Interviewer: The target is a bacterial cytoplasmic protein, or possibly one domain of it: MSQHWFEVKSNEGIVEVMLGWDTPLQWYHMCIDFSIHSSEDPLYTNLAEPDPYSVTLEYLQSVLERFEITDIEIKPGTTGLYEELLKDKQLNR

The starting antibody Fv is: VH: EVQLVQSGAEVKKPGASVKVSCKASGYTYTFNLLHWVRQAPGQGLEWIGYIAFGRDITTYARKFQGRVTMTADTSTSTVYMELSSLRSEDTAVYYCARLYFGLRRIKLYWGQGTLVTVSS VL: DVQVTQSPSSLSASVGDRVTITCRSSQSYDPNNYNYSLSWYLHKPGKAPQLLIYEVSNRASGVPDRFSGSGSGTDFTLTISSLQPEDFATYYCQQFDDYIVTFGQGTKVEIK

Backbone model:
Amino acid sequence: MSQHWFEVKSNEGIVEVMLGWDTPLQWYHMCIDFSIHSSEDPLYTNLAEPDPYSVTLEYLQSVLERFEITDIEIKPGTTGLYEELLKDKQLNR
Amino acid sequence: EVQLVQSGAEVKKPGASVKVSCKASGYTYTFNLLHWVRQAPGQGLEWIGYIAFGRDITTYARKFQGRVTMTADTSTSTVYMELSSLRSEDTAVYYCARLYFGLRRIKLYWGQGTLVTVSS
Amino acid sequence: DVQVTQSPSSLSASVGDRVTITCRSSQSYDPNNYNYSLSWYLHKPGKAPQLLIYEVSNRASGVPDRFSGSGSGTDFTLTISSLQPEDFATYYCQQFDDYIVTFGQGTKVEIK
């Protein structure tokens, strides 16, 4: 399973973001959480989505935008992250 | 905080089936992955498997393959575990457990347990 | 299949003693692996298992400071620095790997 890690600014403060391809569950995974955490639940996890299998890279970009995270871009032809995530799925890694 | 509330104790005869329920309550946040674990009297904790909601993705421990079925009803936030062809050694307390899968924070949070007794 | 082995299977100790329980996994732990974890649980008859330690060494909320975890690779340790009467229980190490959960056989701690 692939893992791309970031520490970035958000509208909740400094957060960690991890995203990639979840090989056991066969969907993209993303988690947003505090580095110094006082809550039992993460700020965001794809496991909380009503249908995690239907989640697209474009939807995950919209989640980043909801948290006002601008230092990560899941868009074609920008940082290369979009293309790496597509490759992760294609290679099942 | 999520609370997991399981169905009540069951008494079954050998060869029967049992279906245990686990309902998530107390918040609006939906978890899409639950584990089942059991403990027979005098025995250790034993993992049975998990169900991931949405597509009802299931993985069962090899010992239970062919006898266990896990299902979910998303409208009621309830997961079910059905064990068939019961034997006396299936007498155990059965737990559901929700997965917390945060960054470097993988934890299980447990329901209260359901006693299943299999006796002649 | 992953195997997780605890030692000892049981022990007797007095209040105030330092207790050490070990856990060995057939699979090596990588602390940078998001989908792998080793945890310790306390279990008493009639109660749900209680999380003590997650991610090898992190104490769960509300768990007393006398509990600590350590380890790397395949070898892990739970330490109770000063055993209390309420610590009479069975302790389990638990491995998580790609959503597969494996428990050790358990260690029963008895108070003399």

Designer: All structures and binding effects here, however plausible, are computed rather than measured.

Interviewer: Take N to Y at position L:35, numbering each chain sequentially, with H: for heavy, L: for light and no prefix for the target. The asparagine rests against M1. Any binding penalty?

Designer: None; it's a predicted bonus, and this becomes the parent sequence. The tyrosine keeps M1, reaches Q3 and H29, and hydrogen-bonds to H29. Its ring probably covers surface that asparagine cannot reach.

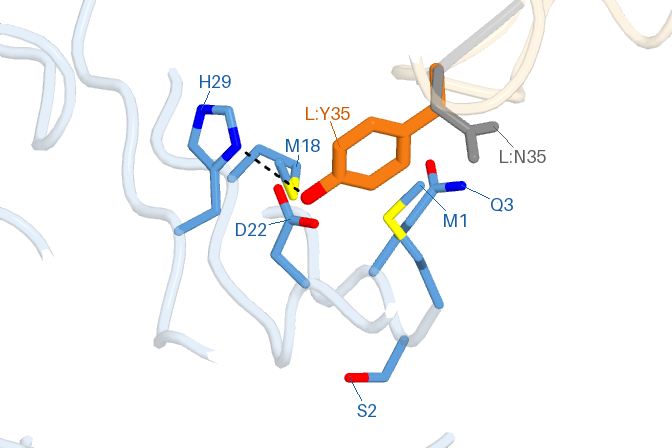
N to Y at position L:35, with the old side chain gray, the new one orange, and target residues including M1, Q3 and H29 blue. Throughout, dashed lines are the polar contacts of just the one model drawn; the text counts only contacts that most of the models share.

Interviewer: Now R to L at position H:55, Y to I at H:100 and N to H at L:33. H:R55 touches Y53, H:Y100 lies along E40, D41 and P42, and L:N33 hydrogen-bonds to Q3. Enhancing, neutral or detrimental?

Designer: Strongly detrimental, as modelled. H:L55 adds W27 and L:H33 keeps its bond, but H:I100 loses that loop, including a hydrogen bond to E40's backbone. That loss is a plausible cause, though not isolated.

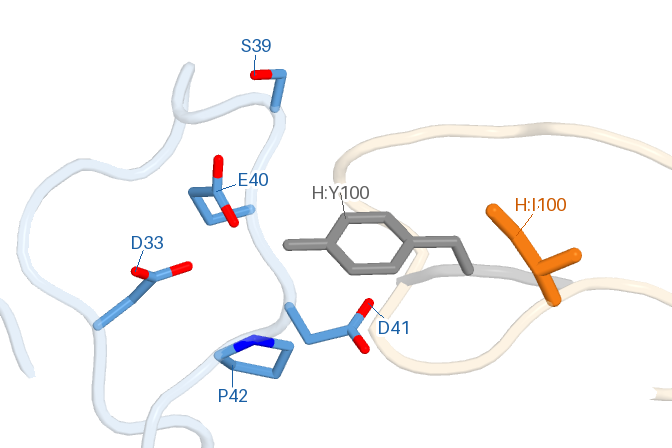
Y to I at position H:100, beside E40, D41 and P42.

Interviewer: Consider N to Q at position H:32, F to Y at H:101 and N to S at L:33. H:N32 grazes L47 and E49, H:F101 meets H29 and L47, and L:N33 bonds to Q3. What happens to affinity?

Designer: It is predicted to fall. H:Q32 has no stable contact, H:Y101 loses H29, and L:S33 only brushes Q3. Several small losses may add up.

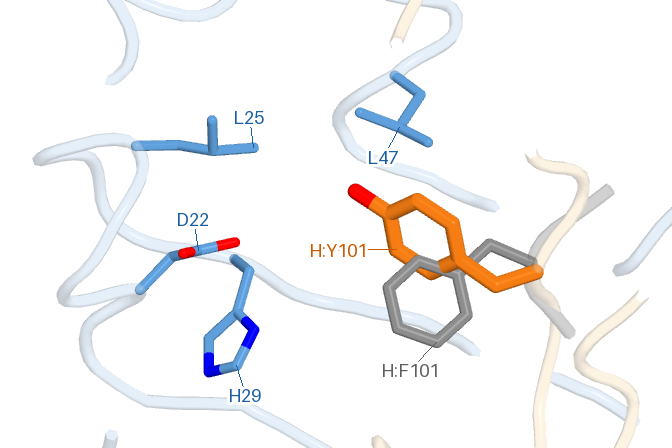
F to Y at position H:101, near H29 and L47.

Interviewer: Another candidate has N to Y at position H:32, R to K at H:105 and Y to P at L:34. H:N32 skims L47 and E49, and H:R105 contacts H37 and S39. L:Y34 sits against W5, M18 and H29, hydrogen-bonding to H29 and, through its backbone, Q3. Which binds more tightly, candidate or parent?

Designer: The parent sequence, by a wide predicted margin. H:Y32 finds no steady partner, H:K105 loses H37, and L:P34 loses both hydrogen bonds. Proline lacks a backbone NH, which may explain part of the damage.

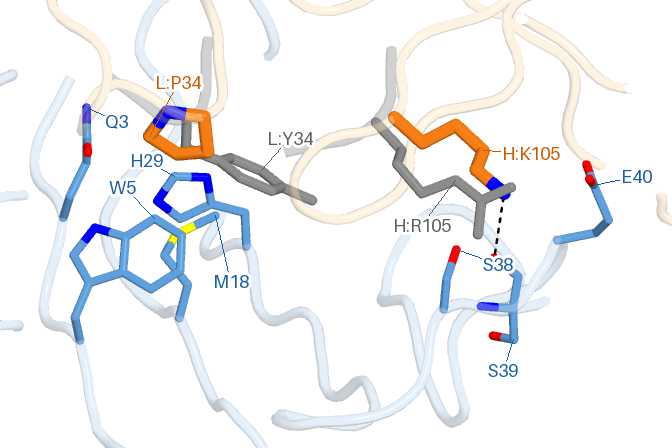
R to K at position H:105 and Y to P at L:34, with Q3, W5, H29 and S39.

Interviewer: Any penalty from Y to F at position L:34, given that tyrosine's hydrogen bond to H29?

Designer: None; computed binding improves, and the mutation is carried forward. Phenylalanine gives up that bond but keeps the packing and the backbone bond to Q3, and adds C31. This largely nonpolar patch seems to prefer a ring without the hydroxyl.

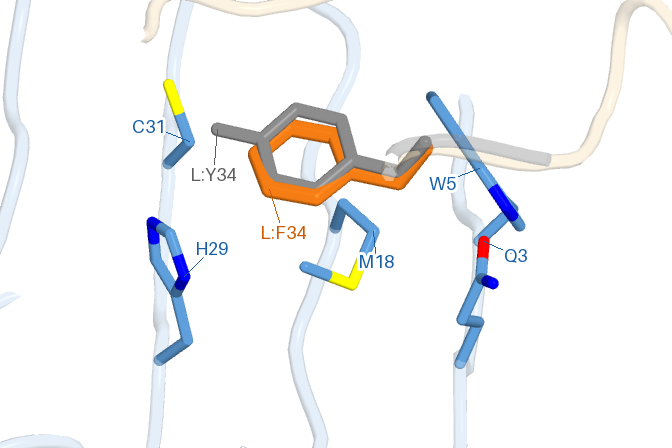
Y to F at position L:34, among Q3, W5, M18, H29 and C31.

Interviewer: Classify F to I at position H:31, F to P at L:34 and D to N at L:98. H:F31 covers L25, W27 and L47, L:F34 holds the patch just described, and L:D98 touches M1.

Designer: Highly detrimental in the prediction. L:N98 keeps M1, but H:I31 loses its hydrophobic cluster, and L:P34 loses H29, C31 and the Q3 bond. Removing either ring could be responsible.

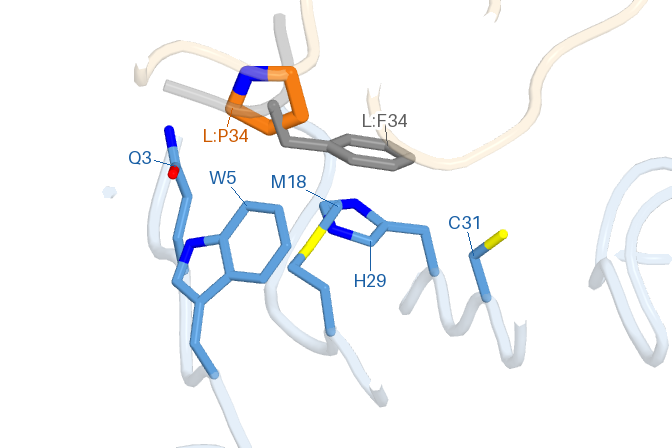
F to P at position L:34, facing Q3, W5, M18, H29 and C31.

Interviewer: L:Y99 lies against M1, D22, P24 and L25 and hydrogen-bonds to D22. What does Y to W at position L:99 do to affinity?

Designer: It sharply reduces predicted affinity. Tryptophan keeps the D22 bond and trades M1 for L47, while H:F31 loses L25, W27 and L47. The larger ring may crowd it out.

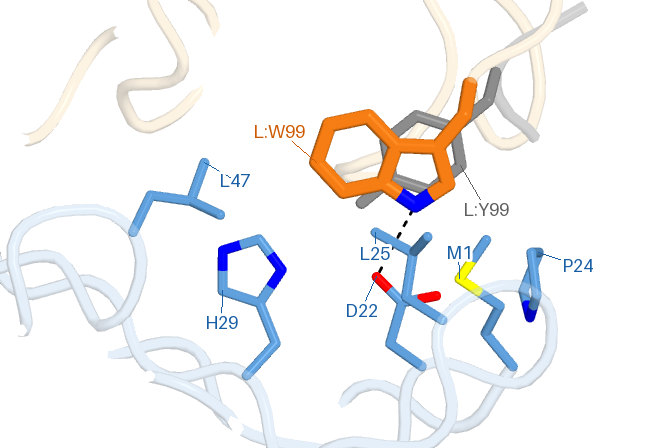
Y to W at position L:99, with D22, P24, L25 and L47.

Interviewer: Take F to M at position H:101, N to Y at L:32 and Y to S at L:36. H:F101 touches H29 and L47, L:N32's backbone bonds to W5, and L:Y36 has no lasting contact. Is this or the parent tighter?

Designer: This candidate is predicted to be, and it becomes the parent sequence. L:Y32 keeps the backbone bond and leans on W5, which H:R104 and L:F34 stop touching. H:M101 only grazes its partners, and L:S36 stays unengaged. The new ring may help, but no mutation is tested separately.

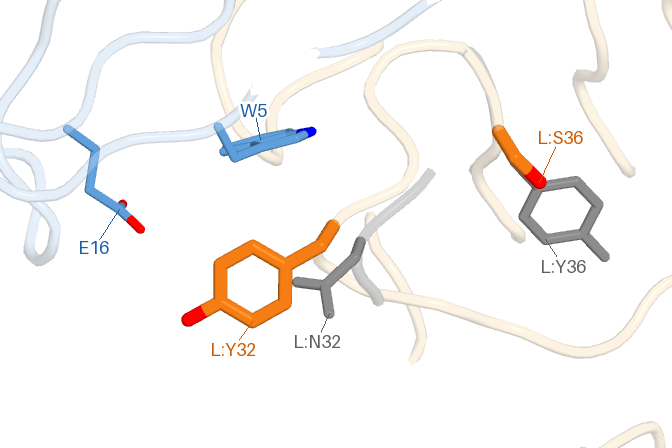
N to Y at position L:32 and Y to S at L:36, with W5 and E16.

Interviewer: Next are G to W at position H:102, Y to H at H:109 and Y to K at L:35. H:G102 brushes C31, H:Y109 hydrogen-bonds to E40, and L:Y35 now engages M1, Q3, D22 and H29. Any penalty?

Designer: Yes, a large computed one. H:W102 reaches D41 and P42, and L:K35 forms a salt bridge with D22. However, H:H109 and H:Y100 lose their E40 bonds, and H:F31 loses L25 and W27. Bulk replacing glycine might distort the loop, though the causes are entangled.

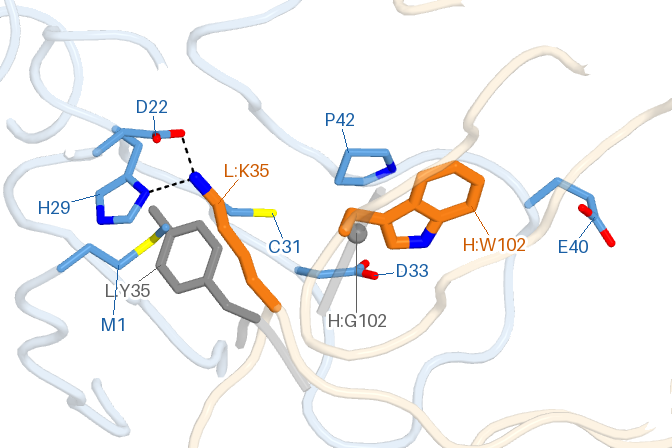
Y to K at position L:35 and G to W at H:102, with D22, H29, C31 and P42.

Interviewer: H:R105 hydrogen-bonds to H37 and the backbones of S39 and E40. Is R to K at position H:105, alone, enhancing, neutral or detrimental?

Designer: About neutral as modelled, so the parent stays. Lysine still contacts H37 and S39 and forms a salt bridge with E40. Either positive side chain seems to suit this acidic region.

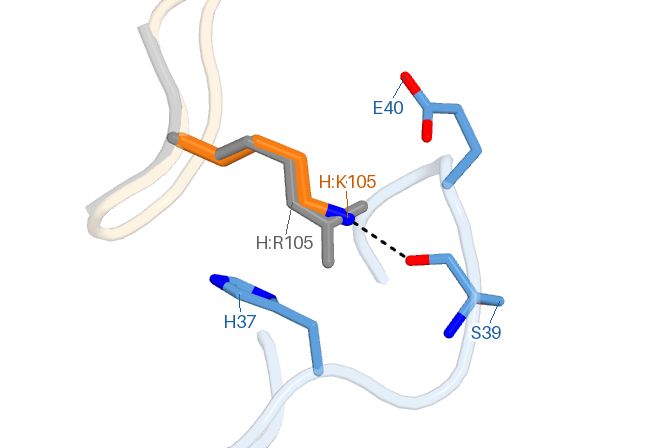
R to K at position H:105, beside H37, S39 and E40.

Interviewer: What does Y to F at position L:99 do, where tyrosine bonds to D22 and touches M1, P24 and L25?

Designer: It greatly lowers expected affinity. The ring still meets D22, P24 and L25, but the hydrogen bond and M1 contact vanish. Together with the tryptophan result, this suggests the site needs both tyrosine's hydroxyl and its size.

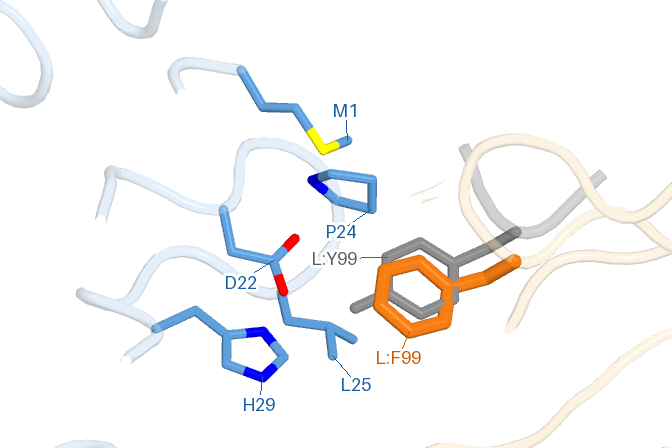
Y to F at position L:99, near M1, D22, P24 and L25.

Interviewer: Compare D to I at position L:98 with the parent, whose aspartate touches M1. Which binds more tightly?

Designer: Neither; the predictions look equivalent, and aspartate stays. Isoleucine swaps M1 for P24, so the charge appears dispensable.

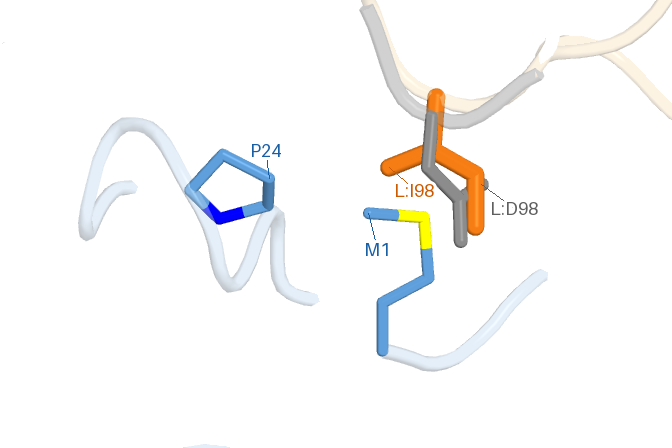
D to I at position L:98, with M1 and P24.

Interviewer: Any penalty from F to V at position H:31, R to K at H:105 and F to P at L:34? H:F31 covers L25, W27 and L47; H:R105 holds H37, S39 and E40; L:F34 meets Q3, M18, H29 and C31.

Designer: Yes, a severe one is predicted. H:V31 disengages, H:K105 has only an E40 salt bridge, and L:P34 touches just Q3 and W5. Since lysine alone is neutral, the lost rings are likelier causes.

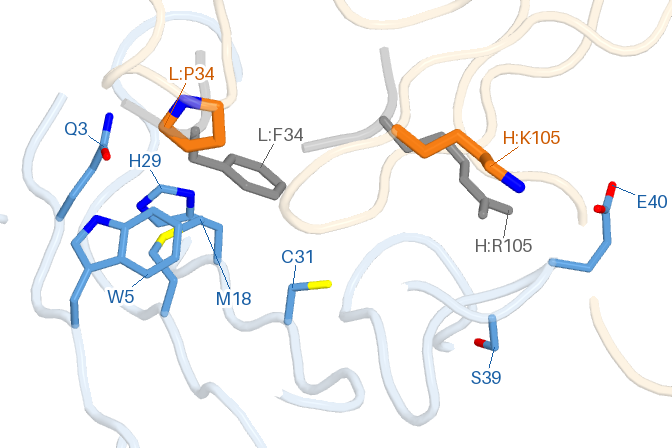
R to K at position H:105 and F to P at L:34, with Q3, W5, M18 and E40.

Interviewer: Classify R to K at position H:55, L to I at H:103 and R to K at H:105. H:R55 touches Y53; H:L103 contacts W5, E16, C31, D33 and H37; H:R105 holds H37, S39 and E40.

Designer: Enhancing, by prediction, and all three enter the parent sequence. H:K55 keeps Y53, while H:I103 gains M18 and releases D33 and H37. H:K105 forms a salt bridge with D33 and bonds to the S38 and E40 backbones. Isoleucine may free D33 for lysine, although credit cannot be divided.

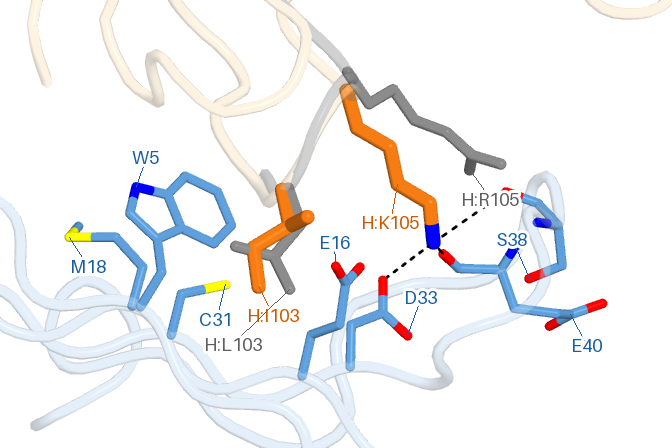
L to I at position H:103 and R to K at H:105, with M18, D33, S38 and E40.

Interviewer: What do I to F at position H:103, F to I at L:34 and N to S at L:58 do to affinity? H:I103 and L:F34 share W5, M18 and C31, and L:N58 touches H37.

Designer: They reduce modelled affinity steeply. H:F103 adds I32 and D33, but L:I34 loses H29 and C31, L:S58 loses H37, and H:F31 leaves its cluster. Relocating the bulk may upset the overall fit.

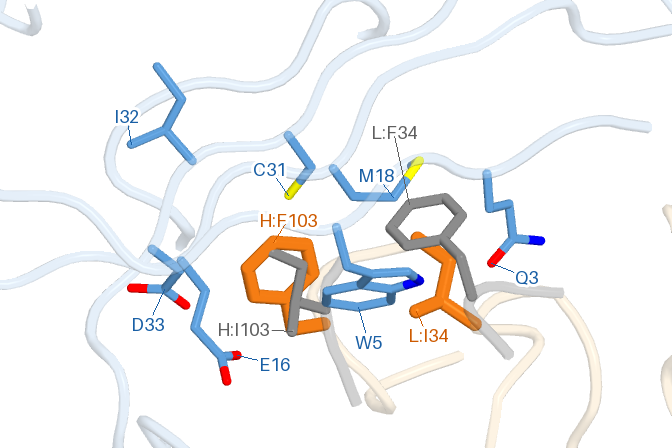
I to F at position H:103 and F to I at L:34, around W5, M18, H29 and C31.

Interviewer: H:R104 forms a salt bridge with E16. Which binds more tightly, R to N at position H:104 or the parent?

Designer: The parent sequence is expected to. Asparagine loses the bridge and merely skims H37, and H:F31 loses its packing. A short, neutral side chain probably cannot replace that charge pairing.

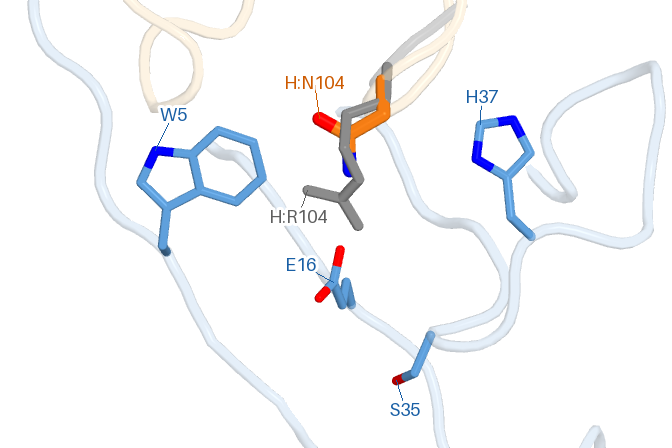
R to N at position H:104, near E16 and H37.

Interviewer: Which design is best overall?

Designer: The current parent sequence, predicted to bind far better than the start, with a confidently modelled interface. It carries H:K55, H:M101, H:I103, H:K105, L:Y32, L:F34, L:Y35 and L:S36: VH: EVQLVQSGAEVKKPGASVKVSCKASGYTYTFNLLHWVRQAPGQGLEWIGYIAFGKDITTYARKFQGRVTMTADTSTSTVYMELSSLRSEDTAVYYCARLYMGIRKIKLYWGQGTLVTVSS VL: DVQVTQSPSSLSASVGDRVTITCRSSQSYDPYNFYSSLSWYLHKPGKAPQLLIYEVSNRASGVPDRFSGSGSGTDFTLTISSLQPEDFATYYCQQFDDYIVTFGQGTKVEIK

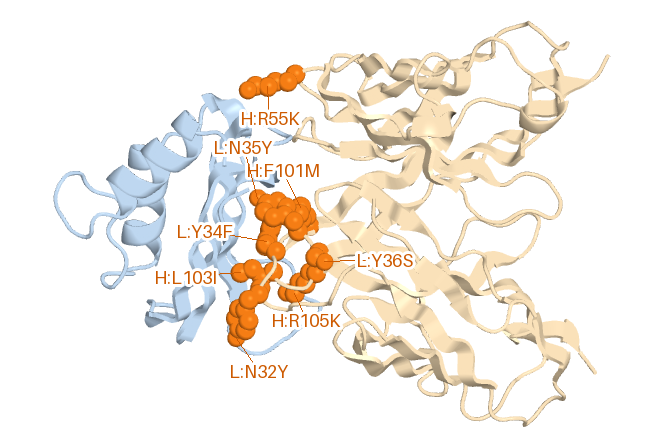
The final complex, with the target pale blue, the binder pale orange and side chains differing from the start as orange spheres.

Interviewer: What does this target want from a binder?

Designer: The predictions favor light-chain aromatics over the target's N-terminus and strands. Single mutations support tyrosine at L:35 by Q3 and H29, phenylalanine at L:34 against M18 and C31, and tyrosine at L:99 bonding to D22. Combined mutations suggest tyrosine at L:32 and isoleucine at H:103 against W5, and phenylalanine at H:31 on L25, W27 and L47.

For the acidic surface, they favor arginine at H:104 facing E16, lysine or arginine at H:105 near D33 and E40, and probably tyrosine at H:100 by D41. L:98 appears tolerant. They argue against phenylalanine or tryptophan at L:99, asparagine at H:104 and, less directly, proline or isoleucine at L:34, smaller residues at H:31, and added bulk that gains contacts while dislodging H:F31.